# Side-chain substitutions in a minibinder against Buchnera HscB

The target is HscB from Buchnera aphidicola, a co-chaperone in iron-sulfur protein assembly. The binding site is a mostly helical surface where lysines and polar amides surround exposed hydrophobic side chains.

Target sequence: MNYFQLFNLPEKFLIDQKLLVKNFYDLQKKFHPDLFILDTPLIQQKALKQSILINNAFQTLKNPYHRAEYLLNLNNIDLNDKKFKLNDNNFFKKYLNLCENFNKIKLMSLSKNKLIIFNKNIIMIKIKQYNEKIAIELENKKWLYANYTIQKIYYFIKLQKNIEKEIRANNIY

Starting binder, 64 residues: SDEVEKDLDDQRKIIAKIAKEGPEKLTDDEFFRNAELIEKFLKNPTPESDALLKRLNEVPDASQ

Backbone model:
Amino acid sequence: MNYFQLFNLPEKFLIDQKLLVKNFYDLQKKFHPDLFILDTPLIQQKALKQSILINNAFQTLKNPYHRAEYLLNLNNIDLNDKKFKLNDNNFFKKYLNLCENFNKIKLMSLSKNKLIIFNKNIIMIKIKQYNEKIAIELENKKWLYANYTIQKIYYFIKLQKNIEKEIRANNIY
Amino acid sequence: SDEVEKDLDDQRKIIAKIAKEGPEKLTDDEFFRNAELIEKFLKNPTPESDALLKRLNEVPDASQ
């Protein structure tokens, strides 16, 4: 039984988030450890293991990138395997150029405002494009293509987080 | 100069495409041209380029 089956959801990247949350709470009502305080230690241990499984499955499926990785794993693709590692020199050249530009902008006057423009109009746009591409590739069962797109979006998400951190830090005297 | 006017025209076309079709519809070439232009305009601002960046930043996200 996989995590999608556990929550009675289709095995797809695009899922009903409200239904996921509802089915999570319904399962927790059945298996929450507090319900088994008066039972034998064996029954308590079994309920705890089930509650941990339910929580881990929920944390995996509620996060879109963990959900995508899990879906790939079900289809025999592990992003952490060297066999599936991103090796696209053109992508890395363009990404490193964006990183260099981030470093240049943060040294400019009015850097906070400029970083907000840079993040909104470049980084967040590409993240939006990659999210749509991942959804299409996973729907069309292009598992290997989705594997590489997910790895690309992780680089952009890391850059986005660094930019947002710098925007907050510009208030330090 | 002809380079400055081409840069401004390229940015106007990108803004128009984003407004009409959404930012997710940019080709890779258009995306990286947009990135190049924004970086260039942030480094060497002019009244014309500042107006374009303001327009770009005001374009609503096409998603509902």

The binder meets the target mainly through its second helix, helped by the third helix and by loops. All structures and changes in binding described here are computed predictions, not measurements. Each variant is compared with the baseline, meaning the best design so far.

## Phe32 to Ile

Binder Phe32, in the second helix, rests against target Lys94. Replacing it with Ile is predicted to be severely damaging. The variant has no reliable binding pose, so the cause is uncertain, though the ring may offer the lysine's aliphatic stem a surface this design needs.

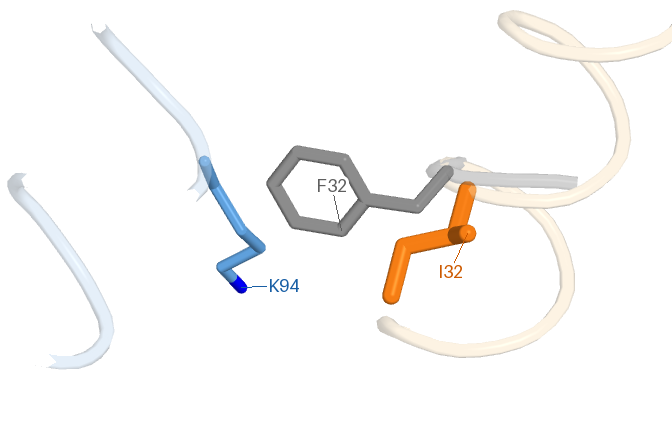
Phe32 to Ile near target Lys94, with the old side chain gray, the new one orange and target residues blue. Each close-up shows one of several predicted models, with close polar atoms joined by dashes; the discussion ignores those that don't recur across predictions.

## Leu42 to Phe

Further along that helix, Leu42 contacts target Lys114 and shares a backbone hydrogen bond with it. Phe here is predicted to be advantageous, and becomes part of the baseline. The hydrogen bond goes, as does binder Ile38's contact with target Asn121, but the ring reaches target Ile105, Met108 and Ile117 as well as Lys114. It probably covers this hydrophobic patch better.

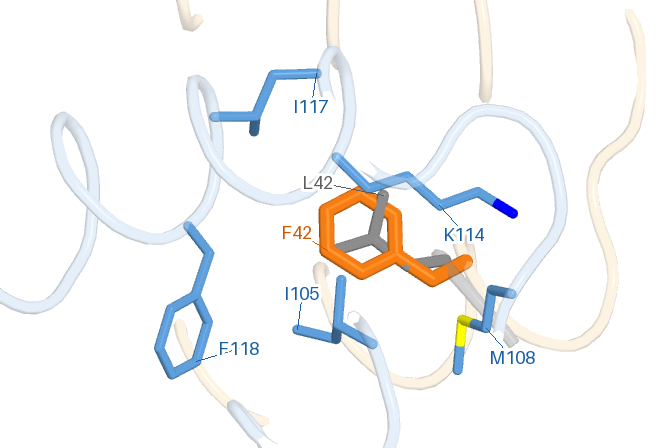
Leu42 to Phe among target Ile105, Met108, Lys114, Ile117 and Phe118.

## Asn34 to Leu

Asn34, also in the second helix, hydrogen-bonds to the backbone of target Asn121. The prediction for Leu is strongly damaging. It lies against target Ile122 but cannot make that side-chain bond, and the salt bridge from binder Asp61 to target Lys128 disappears, among other contacts. The cost may come from this wider disturbance. Asn stays.

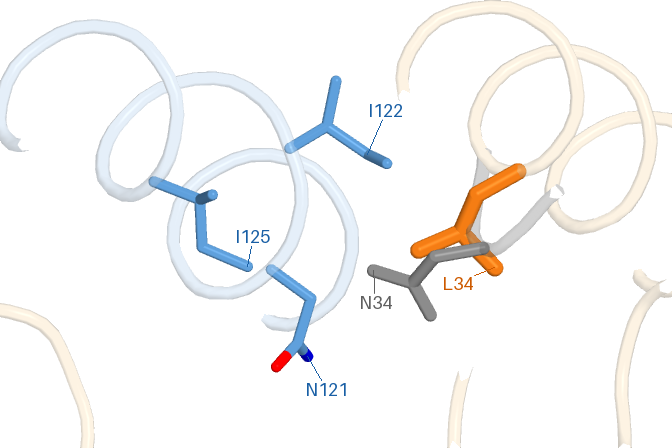
Asn34 to Leu beside target Asn121, Ile122 and Ile125.

## Phe32 to Ile, with Phe42 present

Phe32 still leans on target Lys94 in the current baseline. This time Ile is predicted to be tolerated, without a gain, so Phe is retained. Ile32 makes no consistent target contact. The stronger packing at position 42 may have made the ring dispensable, a reminder that a substitution's effect depends on its background.

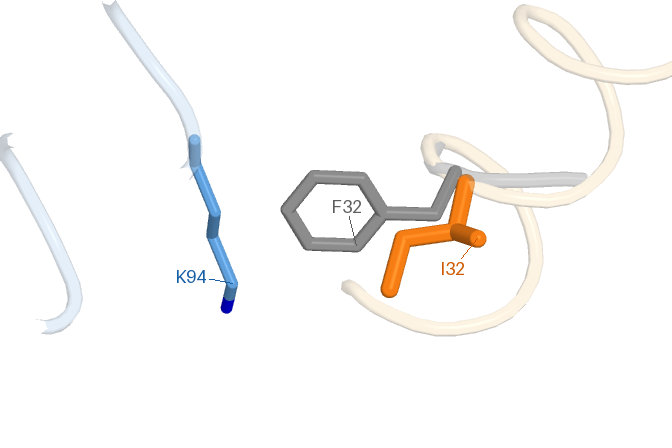
Phe32 to Ile near target Lys94.

## Pro23 to Tyr, Phe42 to Val and Ala62 to Glu

Loop residue Pro23 touches target Ile125 and has a backbone hydrogen bond with Gln129. Phe42 covers the hydrophobic patch, while Ala62, in the tail, has no stable partner. Together the substitutions are predicted to be very damaging, and none is kept. No trustworthy pose emerges. Shrinking Phe42 and losing proline's rigidity are both plausible causes, but they cannot be separated.

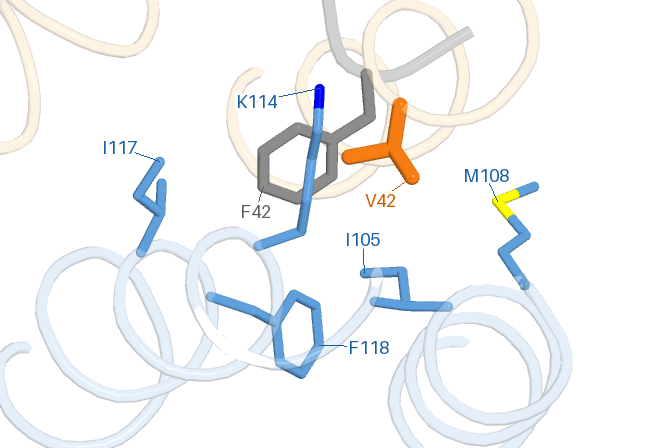
Phe42 to Val, one of the three substitutions, with target Ile105, Met108, Lys114, Ile117 and Phe118.

## Ser63 to Tyr

In the baseline's tail, Ser63 hydrogen-bonds to target Lys128. Tyr is predicted to be damaging and is dropped. It finds no lasting contact, perhaps because its much longer side chain cannot put a hydroxyl where serine does.

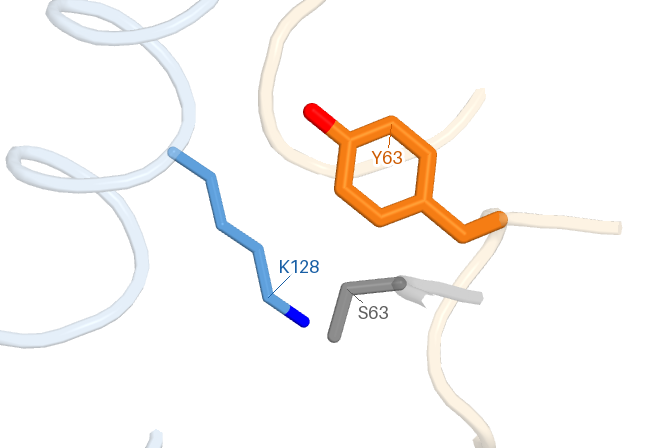
Ser63 to Tyr near target Lys128.

## Val59 to Glu

Val59, in the same tail, only grazes target Lys120. A change to Glu is predicted to be neutral, leaving the baseline as it is. Glu also just brushes the lysine, so opposite charges do not guarantee a salt bridge. The hydrogen bonds from binder Asn34 and Glu39 give way to packing contacts at no apparent net cost.

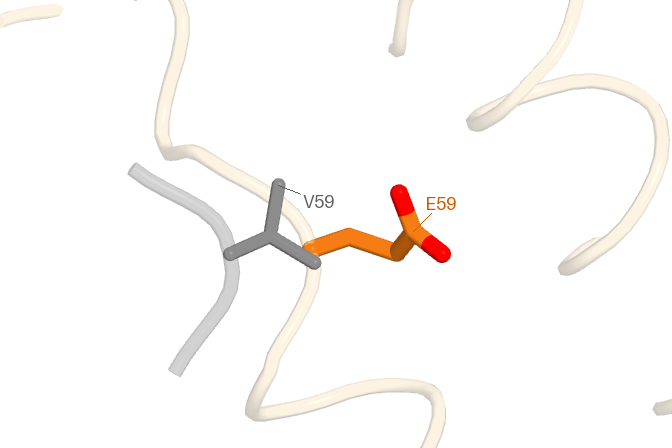
Val59 to Glu, with no target residue close enough to draw.

## Leu53 to Phe

Leu53 sits in the third helix with no regular target contact. Phe is predicted to be highly damaging, so Leu remains. The ring does not engage the target either, yet binder Asn57 loses its hydrogen bond to target Asn121, and those from Asn34 and Glu39 also vanish. The extra bulk may shift how the binder's helices pack together.

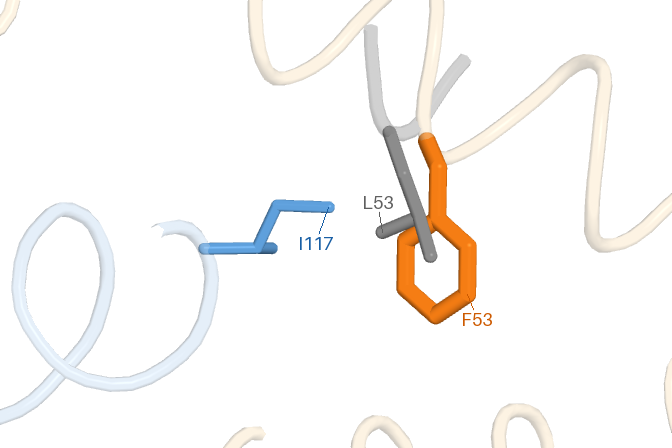
Leu53 to Phe near target Ile117.

## Glu24 to Gln

Loop residue Glu24 lies against target Lys128, Gln129 and Glu132, the last of which shares its negative charge. Neutralizing it to Gln is predicted to be damaging, and Glu is kept. Gln touches only Glu132. Attraction to Lys128 probably outweighs the nearby repulsion.

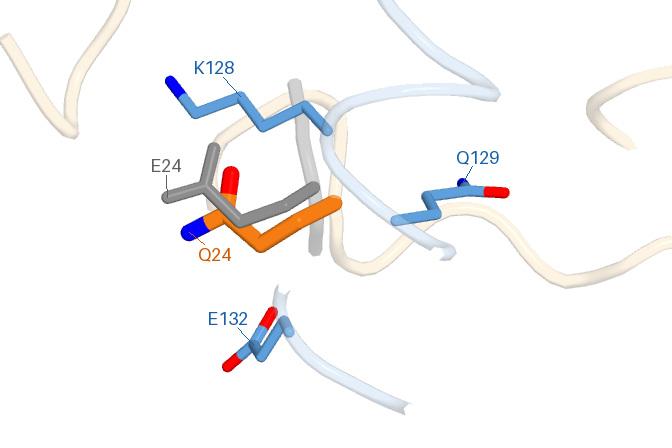
Glu24 to Gln with target Lys128, Gln129 and Glu132.

## Phe42 to His

Phe42 spans target Ile105, Met108, Lys114 and Ile117. His is predicted to be tolerated but no better, so it is not adopted. The smaller ring misses Ile105, holds the other contacts and restores the backbone hydrogen bond with Lys114, which may compensate.

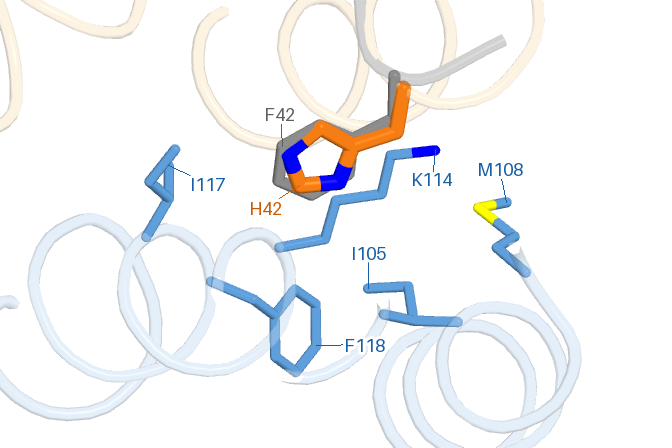
Phe42 to His with target Ile105, Met108, Lys114, Ile117 and Phe118.

## Asn57 to Leu

Asn57, in the third helix, touches target Ile117 and hydrogen-bonds to Asn121, with a backbone hydrogen bond to Lys120. Leu is predicted to be severely damaging and is discarded. The model cannot place this variant with confidence. Since Leu is similar in size, the missing amide is the likely problem.

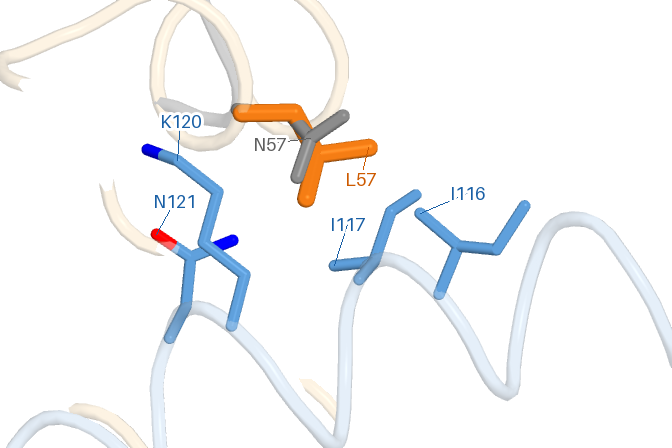
Asn57 to Leu, laid onto the baseline's pose, with target Ile116, Ile117, Lys120 and Asn121.

## Asn57 to Thr

The same Asn57, bonded to target Lys120 and Asn121, now becomes Thr. This is predicted to be damaging too, though less so, and Asn stays. Thr keeps the Ile117 contact but neither hydrogen bond. Polarity alone seems insufficient without asparagine's reach and geometry.

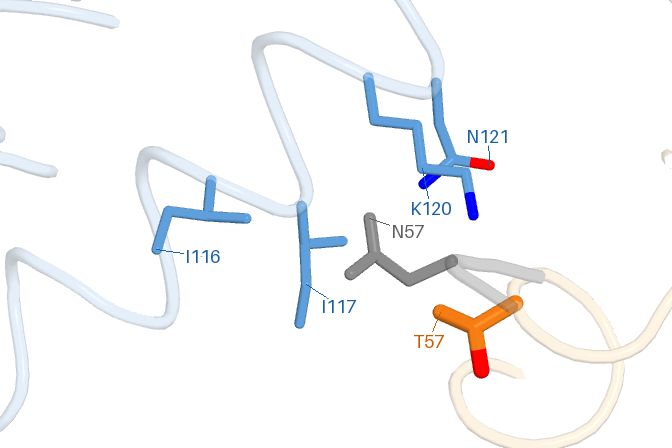
Asn57 to Thr with target Ile116, Ile117, Lys120 and Asn121.

## Phe42 to Tyr

Tyr adds a hydroxyl to the ring that covers target Ile105, Met108, Lys114 and Ile117. The predicted effect is damaging, so Phe is retained. Tyr loses Ile117, which both Phe and His reach, and contacts shift elsewhere along the helix. Because polar His is tolerated, the added length is a likelier culprit than polarity itself.

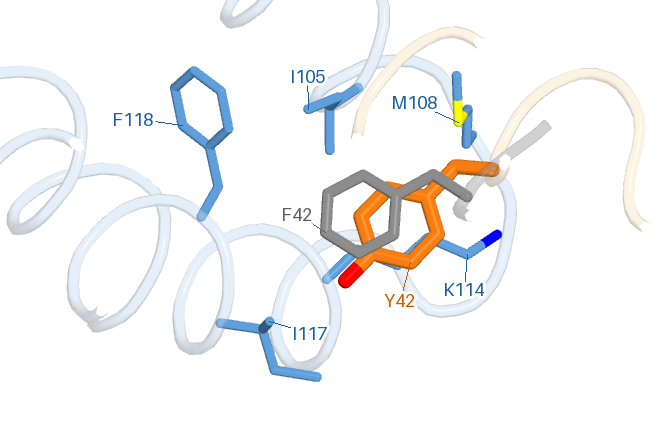
Phe42 to Tyr with target Ile105, Met108, Lys114, Ile117 and Phe118.

## Glu36 to Asp

Glu36, midway along the second helix, has no persistent target contact. Shortening it to Asp is predicted to be advantageous, giving a new baseline. Asp hydrogen-bonds to target Asn97 and Asn101, probably because the shorter side chain holds its carboxylate at a suitable distance. Binder Phe32 also picks up target Leu98, while Leu26 loses its backbone bond to target Gln129.

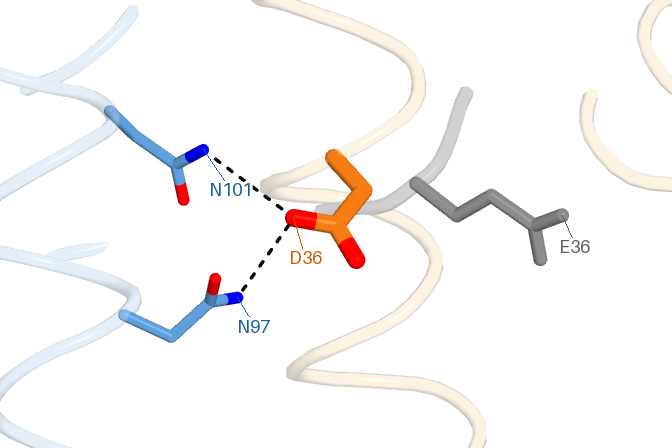
Glu36 to Asp with target Asn97 and Asn101.

## Phe31 to Ile, Phe32 to Ile and Ile38 to Leu

All three sit in the second helix. Phe31 contacts target Ile122 and Lys126, Phe32 contacts Lys94 and Leu98, and Ile38 contacts Ile122. The combination is predicted to be advantageous and is carried forward.

Ile31 retains only Lys126, while Ile32 adds Asn97 and Leu38 adds Phe118. Binder Asp28 gains a salt bridge to target Lys94, and Leu26 regains its bond to Gln129. Smaller side chains may let the helix seat more snugly, but no single substitution can be credited.

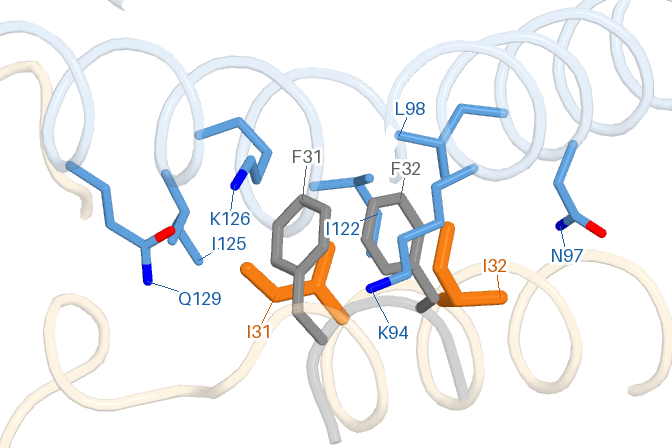
Phe31 to Ile and Phe32 to Ile with target Lys94, Asn97, Leu98, Ile122, Ile125, Lys126 and Gln129.

## Ala62 to Asn

In this baseline, Ala62 nestles against target Ile125 and Lys128. Asn is predicted to be tolerated, with no benefit, so Ala stays. Asn makes no steady contact, suggesting that this packing contributes little.

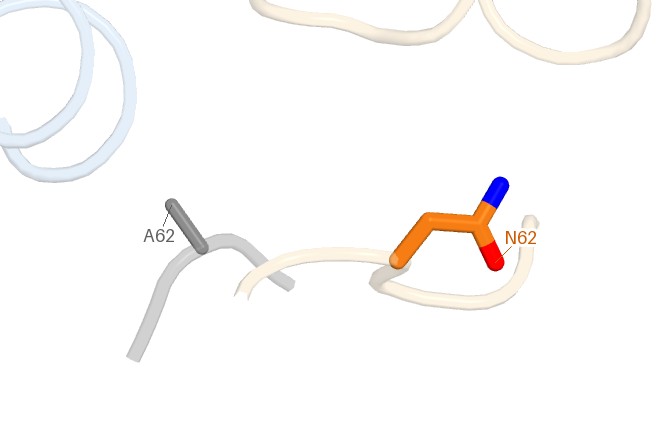
Ala62 to Asn, with the old binder laid onto the new pose and no target residue close enough to draw.

## The resulting design

The best design carries Phe31 to Ile, Phe32 to Ile, Glu36 to Asp, Ile38 to Leu and Leu42 to Phe. It is predicted to bind far better than the starting binder, with a confidently modelled interface.

Final sequence: SDEVEKDLDDQRKIIAKIAKEGPEKLTDDEIIRNADLLEKFFKNPTPESDALLKRLNEVPDASQ

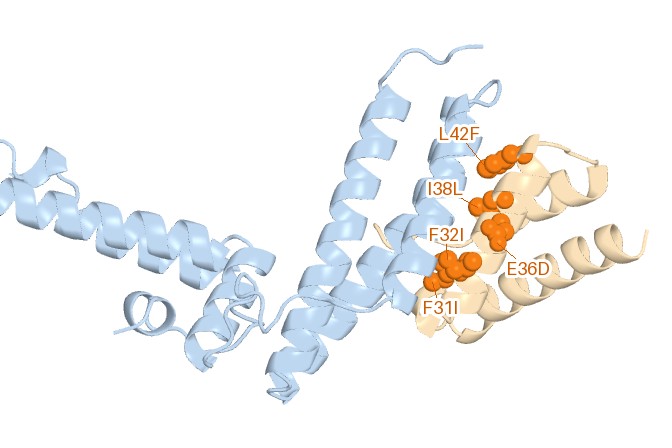
The final complex, with the target pale blue, the binder pale orange and the substituted side chains as orange spheres.

## What this target wants

The predictions favor a compact ring at binder position 42, Phe or His, against target Met108, Lys114 and Ile117. They also favor precisely placed polar groups: Asp36 facing target Asn97 and Asn101, and Asn57 facing Asn121. Aliphatic residues at 31, 32 and 38 work as a set, although Ile32 alone ranges from strongly damaging to neutral in the predictions.

Acidic residues complement the surrounding lysines. In the final model, binder Glu24 pairs with target Lys128, Asp28 with Lys94 and Lys126, Asp29 with Lys94, and Glu39 with Lys104. Of these, only Glu24 is tested directly.

The predictions argue against Tyr at 42 or 63, Leu at 34, Leu or Thr at 57, and neutralizing Glu24. They also disfavor Phe at 53, where extra bulk appears to disturb the interface without touching the target.